Target, the putative HNH nuclease YajD from Staphylococcaceae: MKEVNTIPLKKCNKVNCNKLIDFKESYCDEHRHLKNEYKKNYDSLRYERDKMFVRFYNSKQWKDTRRTVMFRDDNLCQNCLRNGLYTKANVVDHVIEVKDDYDKRLDTDNLEALCHECHNNKTIREKKRRAGEG

Starting nanobody (VHH): EVQLLESGGGLVQPGGSLRLSCAASGFSFSSSSMYWVRQAPGKGPEWVSTIKKYSGRTYYADSVKGRFTISRDNSKNTLYLQMNSLRAEDTAVYYCAKFDVGDDDSVRIYRGQGTLVTVSS

Co-folded model of the target and the binder:
Amino acid sequence: MKEVNTIPLKKCNKVNCNKLIDFKESYCDEHRHLKNEYKKNYDSLRYERDKMFVRFYNSKQWKDTRRTVMFRDDNLCQNCLRNGLYTKANVVDHVIEVKDDYDKRLDTDNLEALCHECHNNKTIREKKRRAGEG
Amino acid sequence: EVQLLESGGGLVQPGGSLRLSCAASGFSFSSSSMYWVRQAPGKGPEWVSTIKKYSGRTYYADSVKGRFTISRDNSKNTLYLQMNSLRAEDTAVYYCAKFDVGDDDSVRIYRGQGTLVTVSS
């Protein structure tokens, strides 16, 4: 089966159900009644994934890398700089998000310093882009 | 005190080339990222290019990619911008620059008086 989708889809969580549904849903319309019974398992998997990201962002390796990138980027927001503005950076941002490519999480070529505003705007754009792609 | 002195500007025809220089003193040049910015008449400042400290990695505005090359010679405390395939829209005063971010979140720009580049047929 050739998948030609611009919208993120997932399989219904019911065993042996092959209906494709919105990534944000747990069950197709036929199996929606199972939501309470399987919600615990979905929440557990999400919790473990979120726990991994929290552990990474608290790690010594990340903190050392963040400091290196801030020093490299002169504490300047790189997006503001590209737009002719000179603004202090507040965060170090992943060009490719950690959830999209975990192996690049410490790659300084995948990192740049940003101010809060530019980081927030990027986060909003990425969420809209992913929702549009489906 | 930080001192930056740009030179090498002039009048050139479209398609021509110029090489700008920036003599730096009063700070640790080799430990500083260096920047070229330009300002055309009646327009706001425009970032042109960066060369990062230590790695020497270079970055360019989309408007100049493939035509301009930033370089540095740390033994001479000198920053360069090689400009090829010049266009009328490259007409501007070019400044080399260094930035300091203060403890009070202020960003201080240090630049020289600039060097004028005029691209005209």

The site on the target combines hydrophobic side chains (F71, L76, L81, Y86) with charged ones (R72, D73, D74, R82, K88, D109). The nanobody's CDR1 hydrogen-bonds to target D74, its CDR2 lies against F71 and R72 and pairs with the three aspartates, and its CDR3 covers L76, Y86 and K88. Binder framework residue W47 rests on target L81 and R82.

Both chains are numbered sequentially, without an antibody numbering scheme. Every swap is in the binder, and each mutant is compared with the parent, the best design so far. All structures and binding outcomes here are computed rather than measured.

## Mutant 1

S33Y/D105N makes predicted binding much weaker. In the parent, binder S33 hydrogen-bonds to target D74, and binder D105 forms a salt bridge with target K88. The mutant cannot be placed reliably on the target. Tyrosine may be too large for the serine's space, though the two swaps are not tested separately.

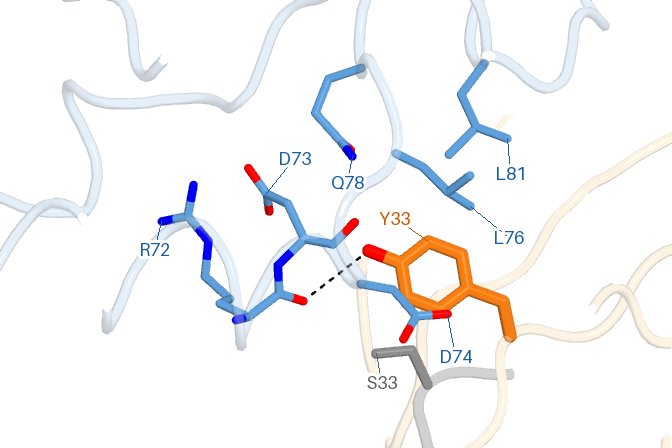
S33Y near target R72, D73 and D74, with the old side chain in gray, the new one in orange and target residues in blue. The close-ups each come from a single predicted structure, whose polar contacts are dashed; the text goes by what most predictions agree on, which may be fewer bonds.

## Mutant 2

With K52R/V101A, predicted binding is essentially unchanged, and the parent stays. Arginine keeps the lysine's salt bridge to target D73 and hydrogen-bonds to the backbone of target R72, but lies near that residue's positive charge. Alanine gives up the valine's contacts with target N75 and L76. Target K88 gains a hydrogen bond to the backbone of binder G102 and loses its salt bridge to binder D105. These gains and losses may cancel.

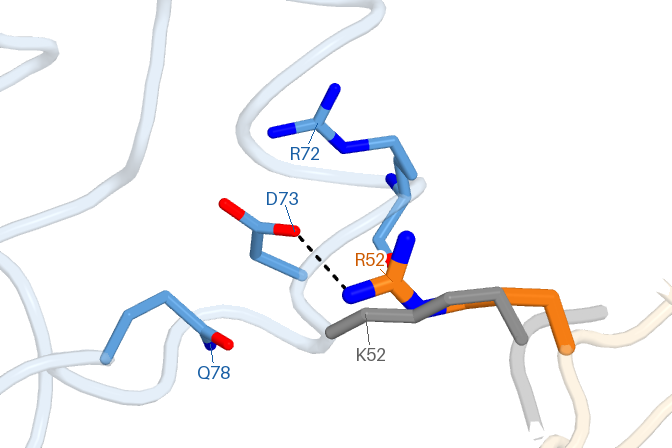
K52R beside target R72, D73 and Q78.

## Mutant 3

Y35P/Y54W weakens predicted binding. The parent's Y35 hydrogen-bonds to target D74 and lies against L81, while its Y54 meets target F71. The mutant's contacts are uncertain, but proline cannot supply that hydrogen bond and may distort the binder's strand. The bulkier tryptophan could also contribute.

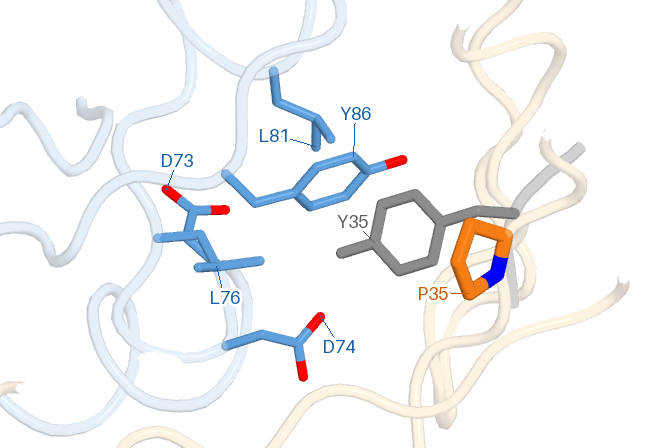
Y35P with target D74, L76 and L81.

## Mutant 4

Predicted binding is stronger for S55D/R57K, which becomes the parent. Lysine preserves the arginine's salt bridge to target D109. Binder S55 has no steady partner, whereas aspartate grazes target R72, so charge attraction may help. Binder V101 loses contact with target L76, however, and the contacts do not clearly explain the gain.

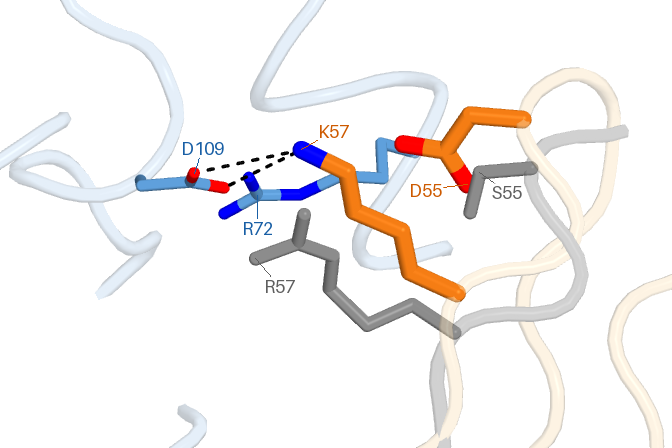
S55D and R57K with target R72 and D109.

## Mutant 5

K57Y/V101S gives much weaker predicted binding. The parent's K57 pairs with target D109, and its V101 sits against target N75 and K88. No dependable complex emerges for the mutant. Losing the positive charge, making a hydrophobic position polar, or both could be responsible.

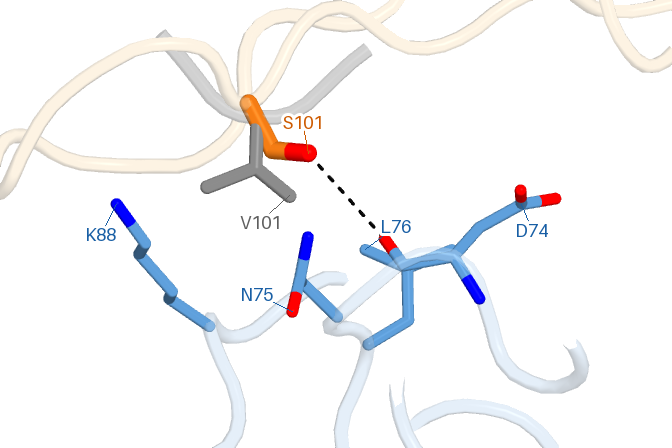
V101S among target N75, L76 and K88.

## Mutant 6

For S33T/D55S, predicted binding is far weaker. The mutant's placement is unresolved, so any explanation rests on the parent. Threonine's extra methyl group may disturb the hydrogen bond from binder S33 to target D74, while restoring serine at 55 removes the negative charge near target R72.

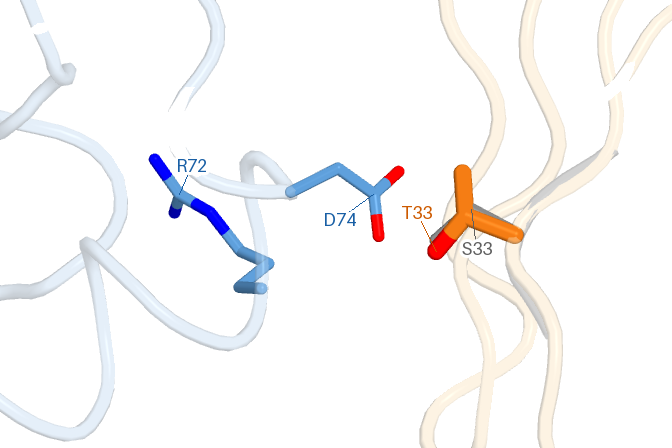
S33T laid onto the parent's pose, beside target R72 and D74.

## Mutant 7

S33T/Y54Q has weaker predicted binding than the parent. Glutamine still lies against target F71, as tyrosine does. Threonine, however, loses the serine's hydrogen bond to target D74 and only brushes D74 and R72. This suggests that a hydroxyl is not enough at binder position 33 if the side chain is branched, although the more polar residue at 54 may share the cost.

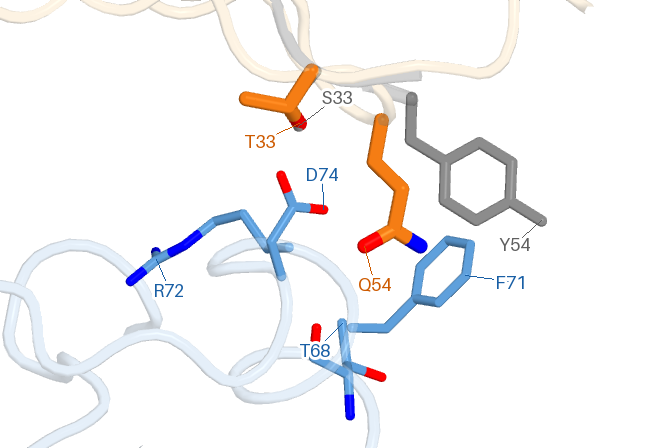
S33T and Y54Q with target F71, R72 and D74.

## Mutant 8

K52P/Y54L strengthens predicted binding, and both swaps are carried forward. Leucine takes over the tyrosine's contact with target F71. Proline only skims target R72, giving up the lysine's salt bridge to D73 and hydrogen bond to Q78. Binder S33 and K53 also lose their hydrogen bonds to the target.

Such losses do not explain a gain. Proline does remove a positive charge close to target R72 and may stiffen CDR2, and leucine may suit F71 better, but the paired swaps leave the cause open.

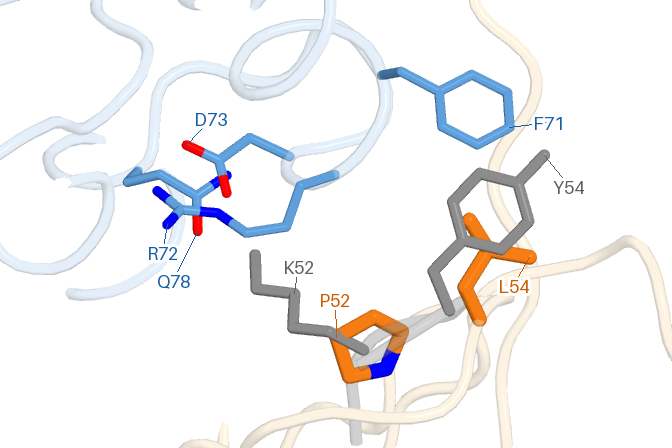
K52P and Y54L with target F71, R72, D73 and Q78.

## Mutant 9

K53Y/Y59D leaves predicted binding much weaker. Binder K53 lies along target F71 and forms a salt bridge with D74; tyrosine loses the bridge and hardly reaches F71. At binder position 59, aspartate drops a marginal contact with target R72. The lysine, which uses both its hydrocarbon stem and its charged tip, is probably the greater loss.

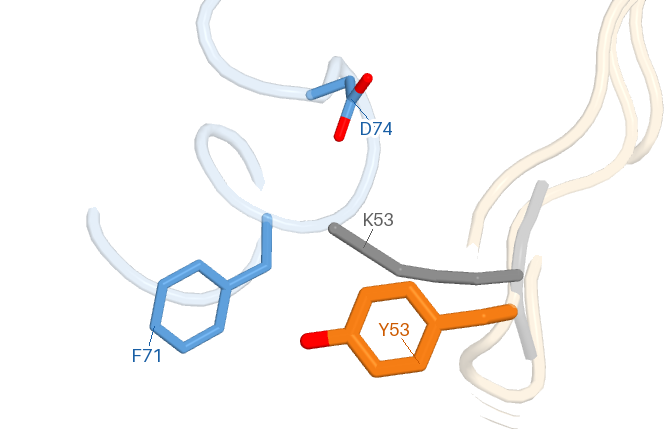
K53Y beside target F71 and D74.

## Mutant 10

Predicted binding is far weaker with T50L/V101Y. In the parent, binder T50 lightly touches target L81, and binder V101 nestles among target N75, L76 and K88. Both replacements are larger and may crowd the interface, but the modelled complex is too uncertain to show where.

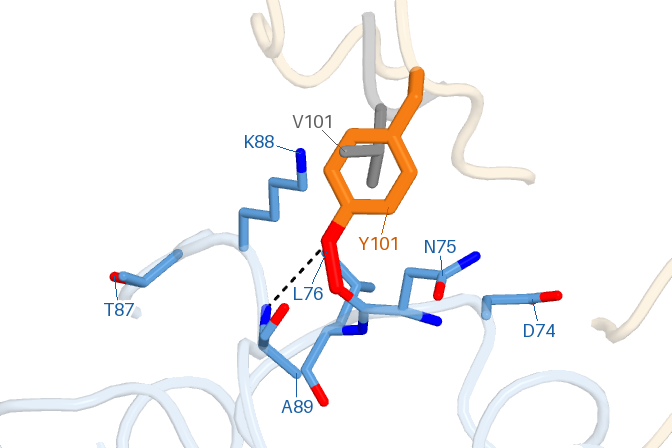
V101Y with target N75, L76, K88 and their neighbors.

## Mutant 11

D105Q/V107Q greatly weakens predicted binding. The parent's D105 pairs with target K88, and its V107 fits against target L76, Y86, T87 and K88. The mutant has no reliable binding arrangement. A longer, polar side chain at 107 plausibly suits this largely nonpolar patch poorly, though the charge at 105 disappears at the same time.

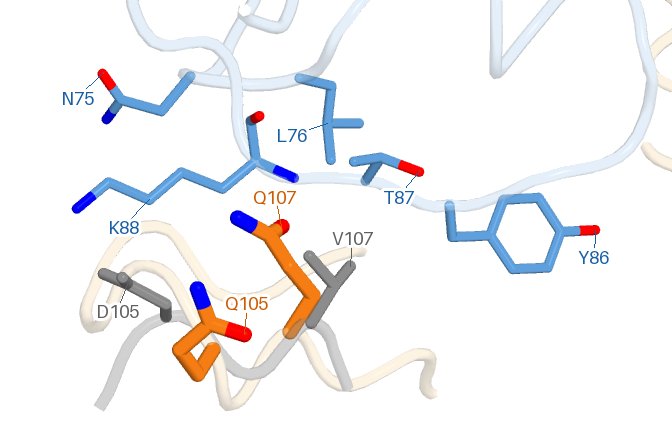
D105Q and V107Q laid onto the parent's pose, with target L76, Y86, T87 and K88.

## Mutant 12

With L54V/D105K, predicted binding is stronger, and this mutant becomes the parent. Valine keeps the leucine's contact with target F71 and adds R72. Nearby, binder P52 settles against target R72, and binder S33 against target D74. Lysine at 105 loses the aspartate's salt bridge and scarcely meets target K88, so that bridge is dispensable here. Closer packing around CDR1 and CDR2 is a plausible source of the gain, although neither swap is tested alone.

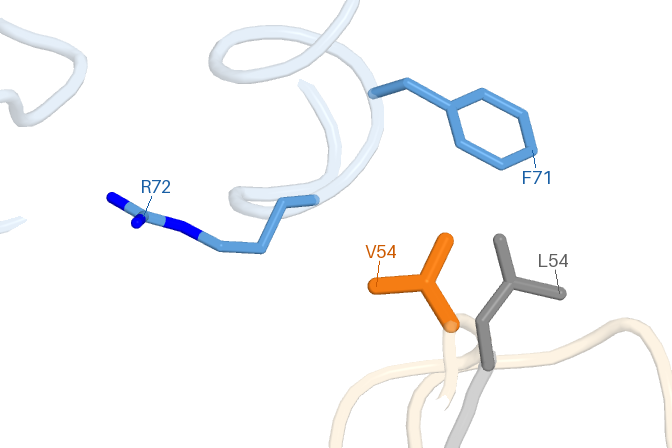
L54V against target F71 and R72.

## Mutant 13

S33Y/K53I makes predicted binding far weaker. Both parent residues meet target D74, S33 by packing and K53 through a salt bridge. The mutant cannot be positioned with confidence. Isoleucine has no charge to offer and tyrosine may overfill position 33, so either could disrupt the fit around that aspartate.

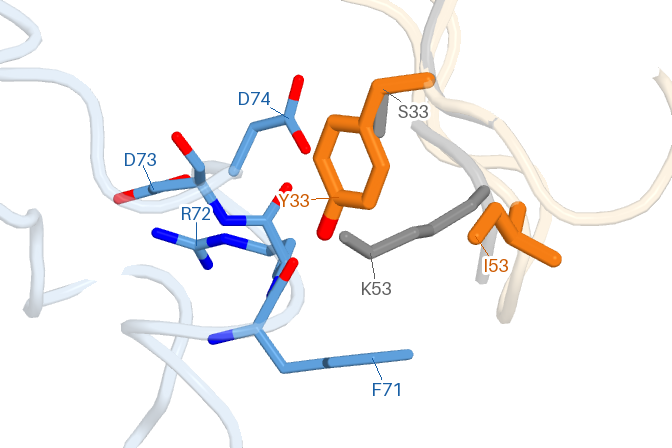
S33Y and K53I laid onto the parent's pose, with target F71, R72, D73 and D74.

## Mutant 14

For S33Y/V107Y, predicted binding is much weaker. Large rings replace two compact binder residues, S33 against target D74 and V107 against target L76 and Y86 through K88. The new contacts cannot be assigned, but crowding is a reasonable inference. Because S33Y also appears in mutants 1 and 13, this result says little about V107Y itself.

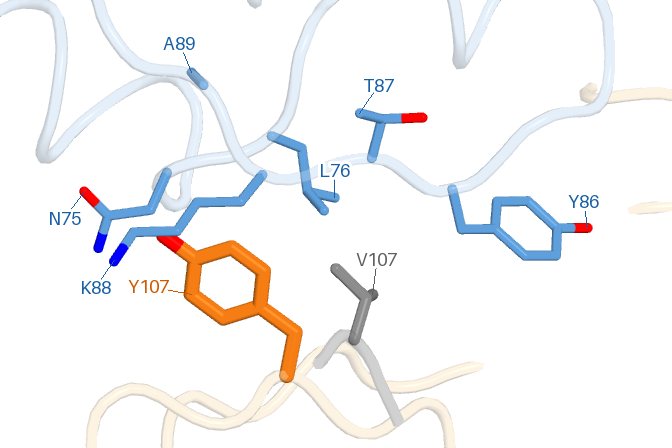
V107Y laid onto the parent's pose, near target L76, Y86, T87 and K88.

## Mutant 15

K57Y/V101L yields far weaker predicted binding. Tyrosine trades the lysine's salt bridge to target D109 for a glancing contact. Leucine retains the valine's contacts with target N75 and K88 but loses L76. Together with mutant 5, this points to a need for positive charge at binder position 57, although both mutants also alter V101.

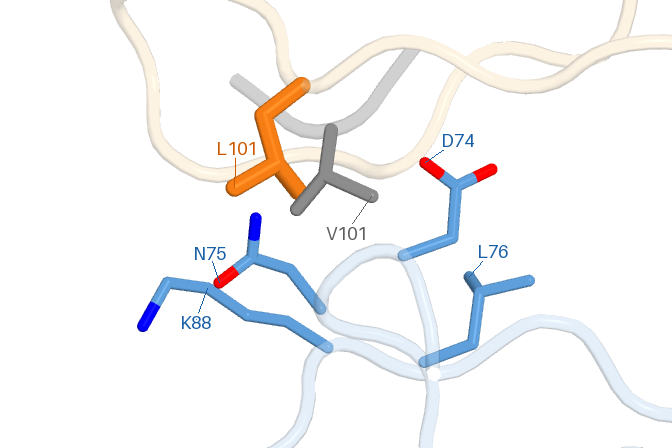
V101L among target N75, L76 and K88.

## Mutant 16

Predicted binding is much weaker for S33N/Y35T. In the parent, binder S33 touches target D74, while binder Y35 hydrogen-bonds to it and lies against target L76 and L81. The mutant's position on the target is uncertain. Threonine is probably too short to replace the tyrosine, and asparagine may be too large for the serine's place.

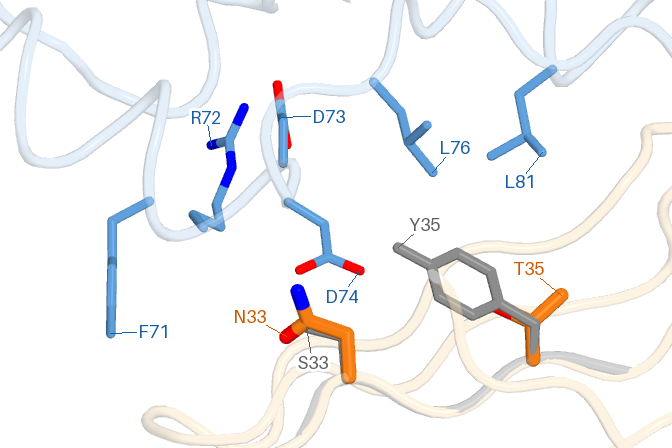
S33N and Y35T laid onto the parent's pose, with target D74, L76 and L81.

## What the predictions favor

The best design is mutant 12, which carries K52P/Y54V/S55D/R57K/D105K and has much stronger predicted binding than the starting nanobody.

Its sequence: EVQLLESGGGLVQPGGSLRLSCAASGFSFSSSSMYWVRQAPGKGPEWVSTIPKVDGKTYYADSVKGRFTISRDNSKNTLYLQMNSLRAEDTAVYYCAKFDVGDDKSVRIYRGQGTLVTVSS

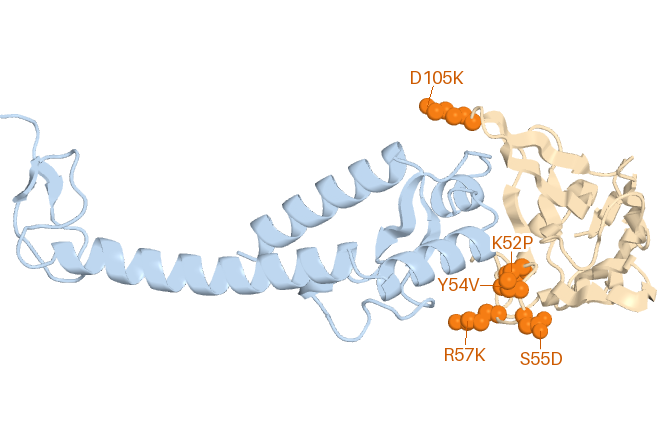
The whole final complex, with the target in pale blue, the binder in pale orange and side chains that differ from the start as orange spheres.

Because swaps come in pairs, the preferences of single positions are inferences. Around target D74, the predictions favor three binder residues: a small serine at 33, a hydrogen-bonding tyrosine at 35 and a positive lysine at 53. They also favor a positive residue at binder position 57, facing target D109. Beside target F71 and R72, the preferred binder combination is compact, nonpolar P52 and V54 with acidic D55.

The target surface around L76, L81 and Y86 takes hydrophobic side chains. Binder V101 and V107 supply these, along with W47, F99 and I109, which are never varied; alanine at 101 is tolerated alongside K52R. The salt bridges to target D73 and K88 can be given up. The changes to avoid, on these predictions, are enlarging binder position 33, shortening 35, removing the positive charge at 53 or 57, and placing bulky or polar side chains at 101 or 107.